# Reading the interface between a minibinder and FabZ

Our target was bacterial 3-hydroxyacyl-[acyl-carrier-protein] dehydratase FabZ, an enzyme of fatty acid synthesis, and our binder was a small protein of 93 residues.

Here is the target sequence: MPLNGNPLQFQDIQSILPHRYPCLLVDRVLAAGTCVAEGRLSAIKNVTANDPALWPAGGAFPGVLMVEALAQSTGLLAHYFLGALQEGEHYYFAAIQRARFYRAAHPGDRVHLAVTFVRKRGAIARFRGLATVDGRRICCADFMCARK

And here is the starting binder: SFFSEDDDEDEENNQIELEIGRAKVKEGGELITVVYARYRVKKGNYLTEIIFISKDPAKLFNTLTKLSLEDIIEIAEQADEDAPYSEIVIDLD

The site combined a strand, a helical patch and the loops around them. The binder's first strand lay alongside the target's strand, with binder I16 and L18 making backbone hydrogen bonds to target F101 and A99, respectively. From the binder's first helix, F61, L64 and T65 met the hydrophobic patch around target V64 and L65, while acidic binder residues paired with target R100, R103 and R137.

All the structures and outcomes that follow were predicted by computation, and none was checked by experiment. Each round made one or two replacements in the best design so far.

## The second helix and the start of the first strand

Round 1 combined D10→Y, in the loop before the binder's first strand, with L69→V, in its second helix. The variant's predicted affinity sank far below that of the starting design. Binder D10 had formed a salt bridge with target R103, and binder L69 had rested against target F101, R103 and A104. Tyrosine removed the charge and valine shortened the hydrophobic reach, so either could have hurt. The variant could not be placed reliably on the target, and we kept the starting design.

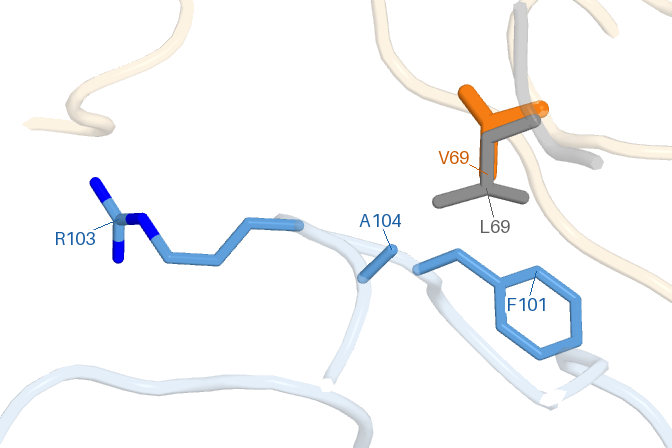
Binder L69→V beside target F101, R103 and A104, with the old side chain in gray, the new one in orange and the target's residues in blue. Here and below, any dashes link polar atoms that lie close in one sampled model; the text follows the consensus of the predictions, so the two can differ.

In round 2, Q15→Y in the first strand left the binder's modelled hold on the target tighter. The glutamine had made no lasting contact, whereas the tyrosine lay against target R100. An aromatic ring offers a broad face to an arginine side chain, which plausibly explained the gain. The binder also shifted, bringing its F3 against target Y102 and R103. This became the best design so far.

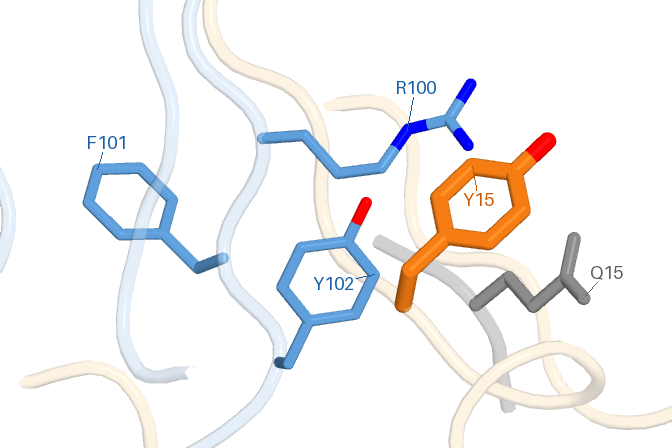
Binder Q15→Y with target R100, F101 and Y102.

## The loops and the strand beside target R100

Round 3 tried S68→W, in the loop between the binder's first two helices. Modelled in complex with the target, this variant was seemingly a weaker binder. The serine had only grazed target A60. The tryptophan pressed against target G59 and P62 and hydrogen-bonded to the backbone of target A60, while binder E11 reached target Y102. Those added contacts did not explain the loss, though fitting so large a ring may have strained the loop. We kept the serine.

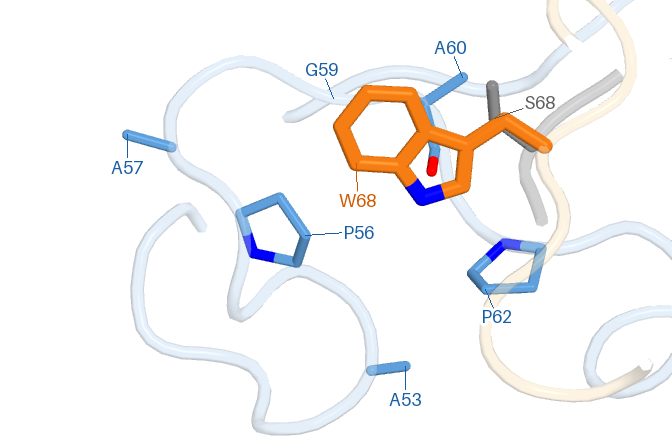
Binder S68→W with target A53, P56, A57, G59, A60 and P62.

In round 4, after Y15→E in the first strand, predicted binding deteriorated. You might have expected a glutamate to pair with target R100, but it merely brushed target F101. The tyrosine's packing was gone, the binder moved, and its F3 came away from target Y102 and R103. With glutamine and glutamate both behind tyrosine, this position seemed to reward a broad packing surface over a flexible polar chain. The tyrosine stayed.

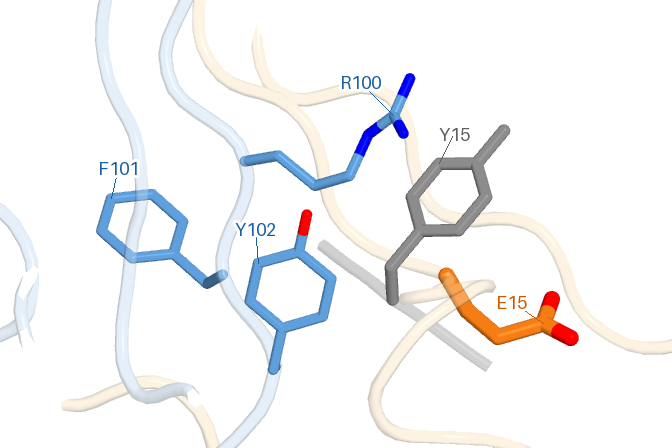
Binder Y15→E with target R100, F101 and Y102.

Round 5 made F3→L in the binder's N-terminal loop, and computed affinity probably stayed level with the best design so far. The phenylalanine had leaned on target Y102 and R103, while the leucine only skimmed those residues and target A104. Elsewhere, binder E11 gained packing with target Y102, and binder E17 lost its packing with target R100. The ring therefore looked dispensable, suggesting that round 2 owed more to the tyrosine itself. The leucine was not carried forward.

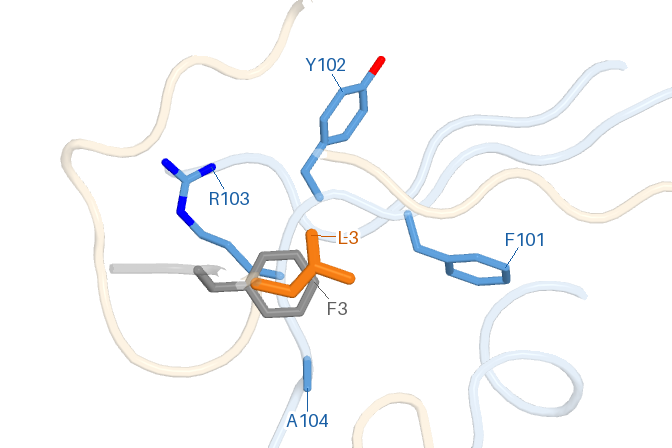
Binder F3→L with target F101, Y102, R103 and A104.

## The helices at the rim

In round 6, D71→Y in the second helix left the expected hold on the target about as it was. The aspartate had scarcely reached target A57, and the tyrosine found no stable partner. As the binder shifted, its E11 met target Y102 and its E70 hydrogen-bonded to target H106, with no net benefit. This position appeared to lie outside the working interface, and we retained the aspartate.

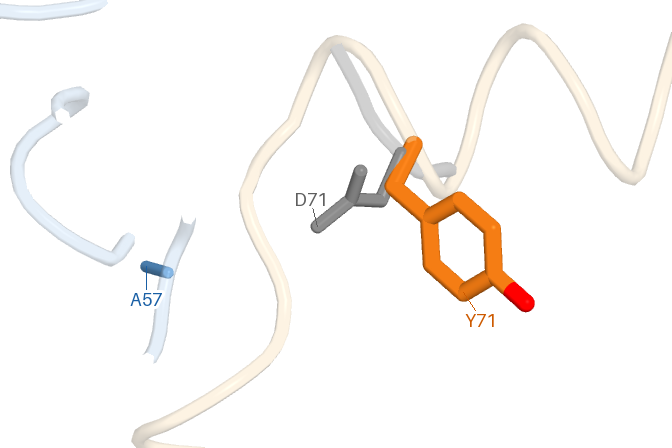
Binder D71→Y near target A57.

Round 7 put P57→V in the first helix, and the modelled variant was seemingly no different as a binder. The proline had touched the target's I16, a contact that the valine did not maintain. Binder E11 again settled against target Y102. Either the proline's contact was worth little or the new one offset its loss. The best design so far was unchanged.

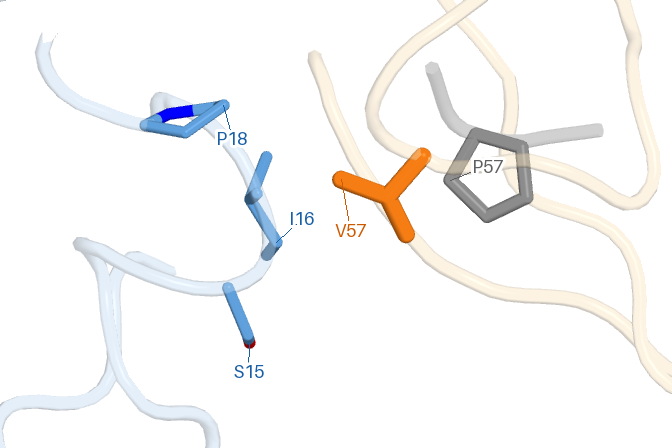
Binder P57→V with target S15, I16 and P18.

## Along the first strand and its leading loop

Round 8 paired I16→Y with K24→M, both in the first strand, and predicted binding deteriorated sharply. The binder's I16 had engaged target F101 through both backbone hydrogen bonding and side-chain packing, while binder K24 had no regular partner on the target. No dependable arrangement of the complex emerged afterwards. A bulky tyrosine disturbing the strand pairing was the likelier cause, although neither replacement was tried alone. Both were dropped.

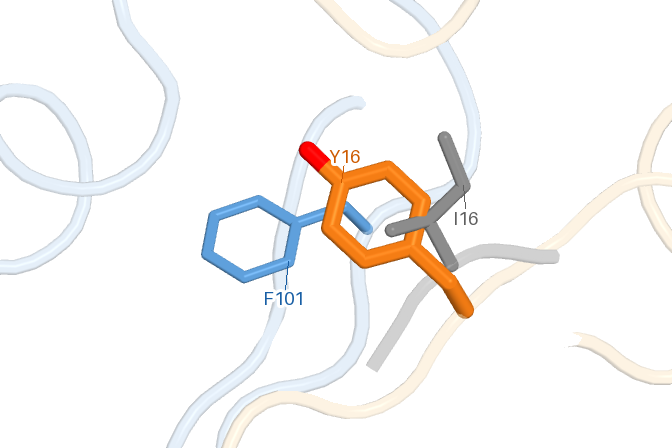
Binder I16→Y beside target F101.

Round 9 combined I20→L in the first strand with V35→A in the second, and the variant's computed affinity probably rose above the best design so far. Binder I20 had packed against target L8 and shared a backbone hydrogen bond with it. In the shifted complex, binder L20 bonded instead to the backbone of target Q97, continuing the pairing along target F101 and A99. Binder position 35 had no persistent target contact before or after, so any effect there was presumably through the fold. A more continuous strand pairing may have helped, but the credit belonged to the two replacements together, and both went forward.

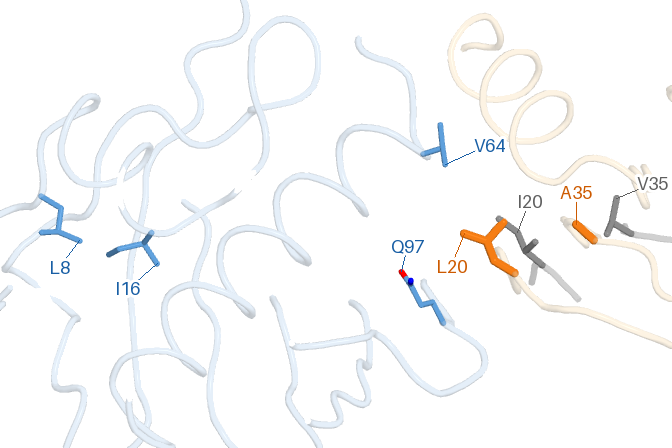
Binder I20→L and V35→A with target L8, I16, V64 and Q97.

In round 10, D7→N in the leading loop left the modelled hold much as it was. Binder D7 had made a salt bridge with target R103, and the similarly shaped but neutral asparagine kept no steady contact. Salt bridges on flexible loops often contribute little, because water competes for both charges, and that may have applied here. We stayed with the aspartate.

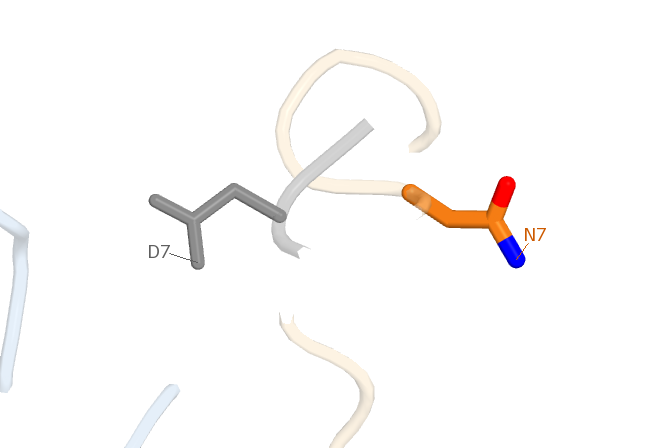
Binder D7→N, with the old binder laid onto the new pose and no target residue close enough to be drawn.

Round 11 introduced L18→D in the first strand, and in the model this was seemingly a far weaker binder. The leucine had covered target F101 while its backbone paired with target A99. With aspartate, no trustworthy bound position was found. The likely problem was a charge placed against a hydrophobic surface, compounded by aspartate's poor fit to strands. Since this replacement came alone, the loss could be assigned to it, and the leucine remained.

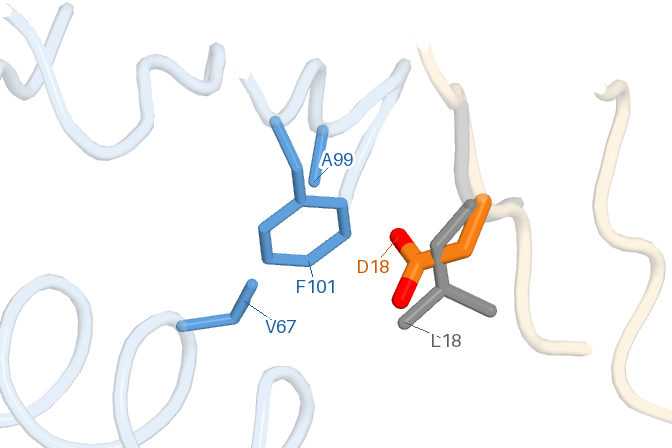
Binder L18→D with target V67, A99 and F101.

## The hydrophobic patch and the target's arginines

In round 12, after E19→W in the first strand and T65→Y in the first helix, computed binding worsened. Binder E19 had lain against target I96 and formed a salt bridge with target R98. The tryptophan only packed against that arginine, although binder E17 picked up a salt bridge to it. Binder Y65 touched target L65, just as the threonine had. Losing the glutamate's contacts or crowding the helical patch could each have been responsible, and neither replacement was kept.

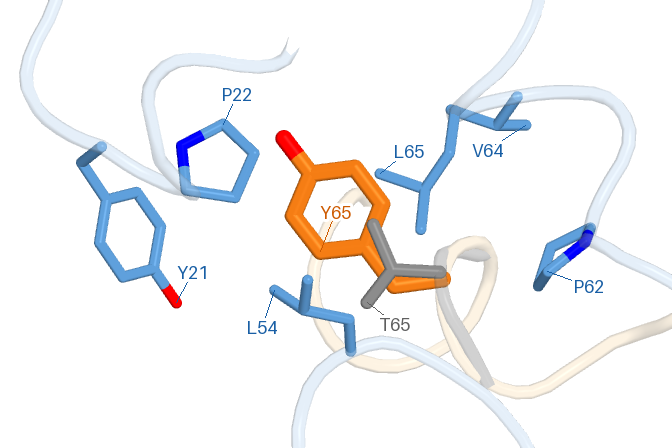
Binder T65→Y with target Y21, P22, L54, P62, V64 and L65.

Round 13 made L64→F in the first helix, and predicted affinity fell far below the best design so far. The binder's leucine had nestled against the target's V64, but the phenylalanine variant had no convincing placement on the target. Both side chains are hydrophobic, so shape was the probable issue, with a rigid ring failing to fit where leucine had. We kept the leucine.

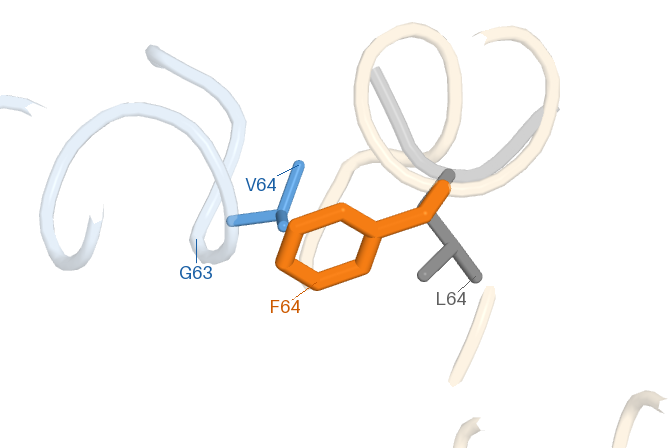
Binder L64→F near target G63 and V64, with the variant laid onto the earlier design's pose.

In round 14, D7→A in the leading loop left the expected hold essentially unchanged. The salt bridge with target R103 gave way to a glancing touch, and the binder shifted. Alanine thus agreed with asparagine in suggesting that this charge was optional in this design. The replacement was not retained.

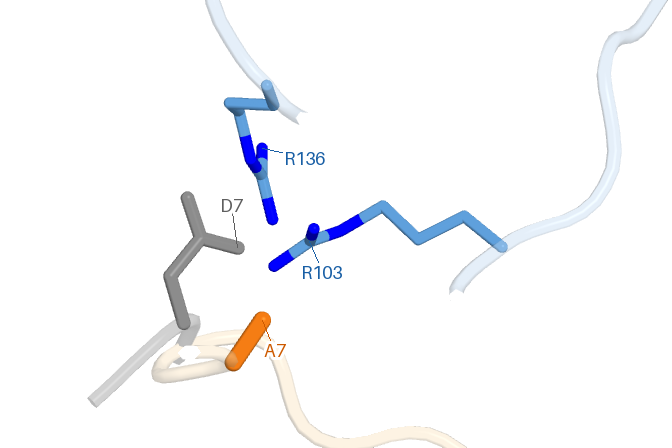
Binder D7→A with target R103 and R136.

## The helix junction and the surrounding scaffold

Round 15 joined K66→L in the first helix to L69→V in the second. Modelled with the target, this variant appeared to bind more weakly. Binder position 66 only grazed target P56 with either side chain. Binder V69 still reached target F101 but lost the leucine's contact with target A104. As the complex rearranged, binder Y15, S68 and E70 met target Y102, A60 and A104, respectively, and binder E19 left target I96. The shorter valine had now appeared in two losing variants, making it a suspect, though it was never isolated. Both replacements were discarded.

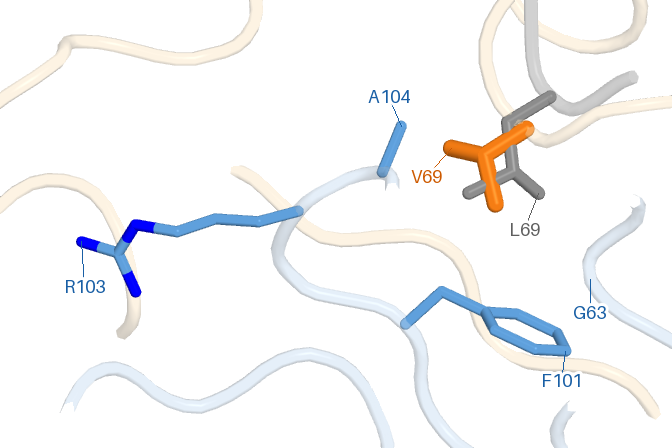
Binder L69→V with target G63, F101, R103 and A104.

Round 16 combined E11→D in the leading loop with T65→S in the first helix, and predicted binding improved. Binder E11 had faintly touched target R137, and the aspartate had no consistent contact. The serine preserved the threonine's packing against target L65. The binder repositioned, its D10 and E12 forming salt bridges with target R137 and R100, respectively, while its E19 lost packing with target I96. The smaller side chains may have let the helix and loop settle more comfortably, but their contributions could not be separated. We carried both forward.

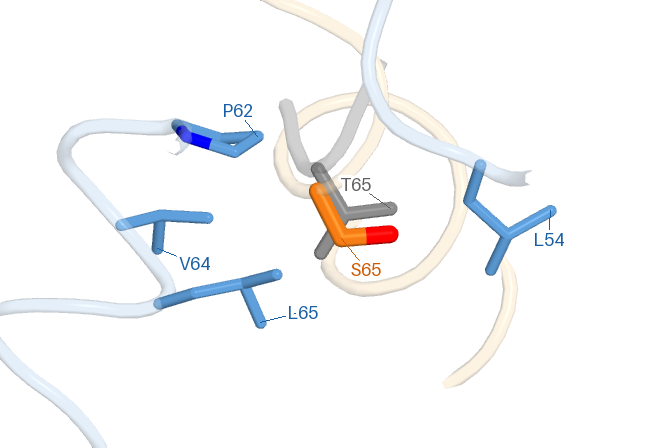
Binder T65→S with target L54, P62, V64 and L65.

In round 17, Y46→K in the third strand left the computed hold on the target tighter. Neither side chain made sustained contact with the target, so local contacts did not explain the result. The binder shifted, and its D7 engaged target R137 through packing, a salt bridge and a backbone hydrogen bond, suggesting an indirect effect. Binder L69 also came off target A104, so that contact was apparently not essential. The lysine was kept.

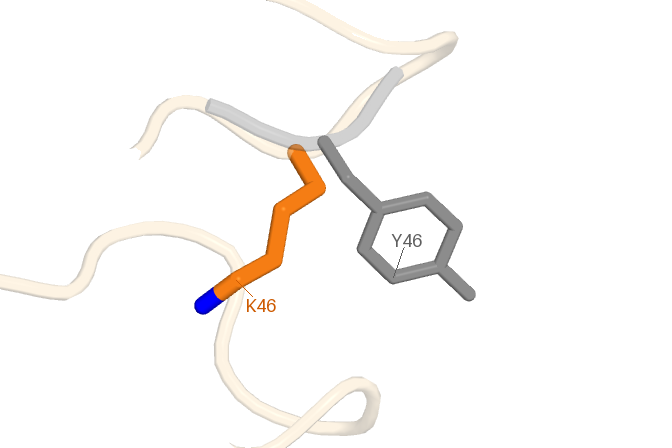
Binder Y46→K, with no target residue close enough to be drawn.

## The interface as a whole

The best design overall carried E11→D, Q15→Y, I20→L, V35→A, Y46→K and T65→S. It was predicted to bind far better than the starting design, and its interface was modelled with confidence.

Here is its sequence: SFFSEDDDEDDENNYIELELGRAKVKEGGELITVAYARYRVKKGNKLTEIIFISKDPAKLFNTLSKLSLEDIIEIAEQADEDAPYSEIVIDLD

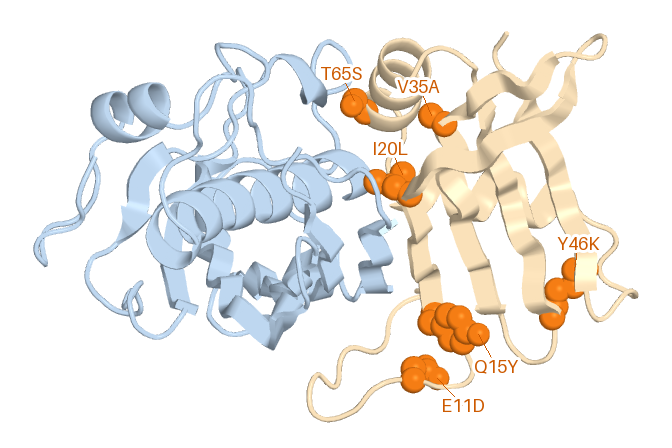
The whole final complex, with the target in pale blue, the binder in pale orange and the side chains that differ from the start as orange spheres.

So what did this target want? The predictions favored a binder strand whose positions 16, 18 and 20 paired with the backbone of target F101, A99 and Q97. They favored aliphatic side chains against the ring of target F101, supplied by binder I16, L18 and L69, with the clearest evidence for L18. They also favored tyrosine at binder position 15 against target R100, and leucine at binder position 64 against target V64.

On the less certain evidence of paired replacements, they favored glutamate at binder position 19 facing target R98, leucine at 20 with alanine at 35, and a small side chain at 65. Away from the interface, lysine did better than tyrosine at binder position 46. The binder's acidic loop complemented the target's arginines, although its charge at position 7 was dispensable when tested.

What the predictions most clearly disfavored in the binder was aspartate at 18 or phenylalanine at 64, and probably tyrosine at 16. Glutamate at 15, tryptophan at 68 and possibly valine at 69 were also choices to avoid. Added bulk and added contacts were no guarantee of better predicted binding, which seemed to depend on preserving the strand pairing and the close hydrophobic fit beside it.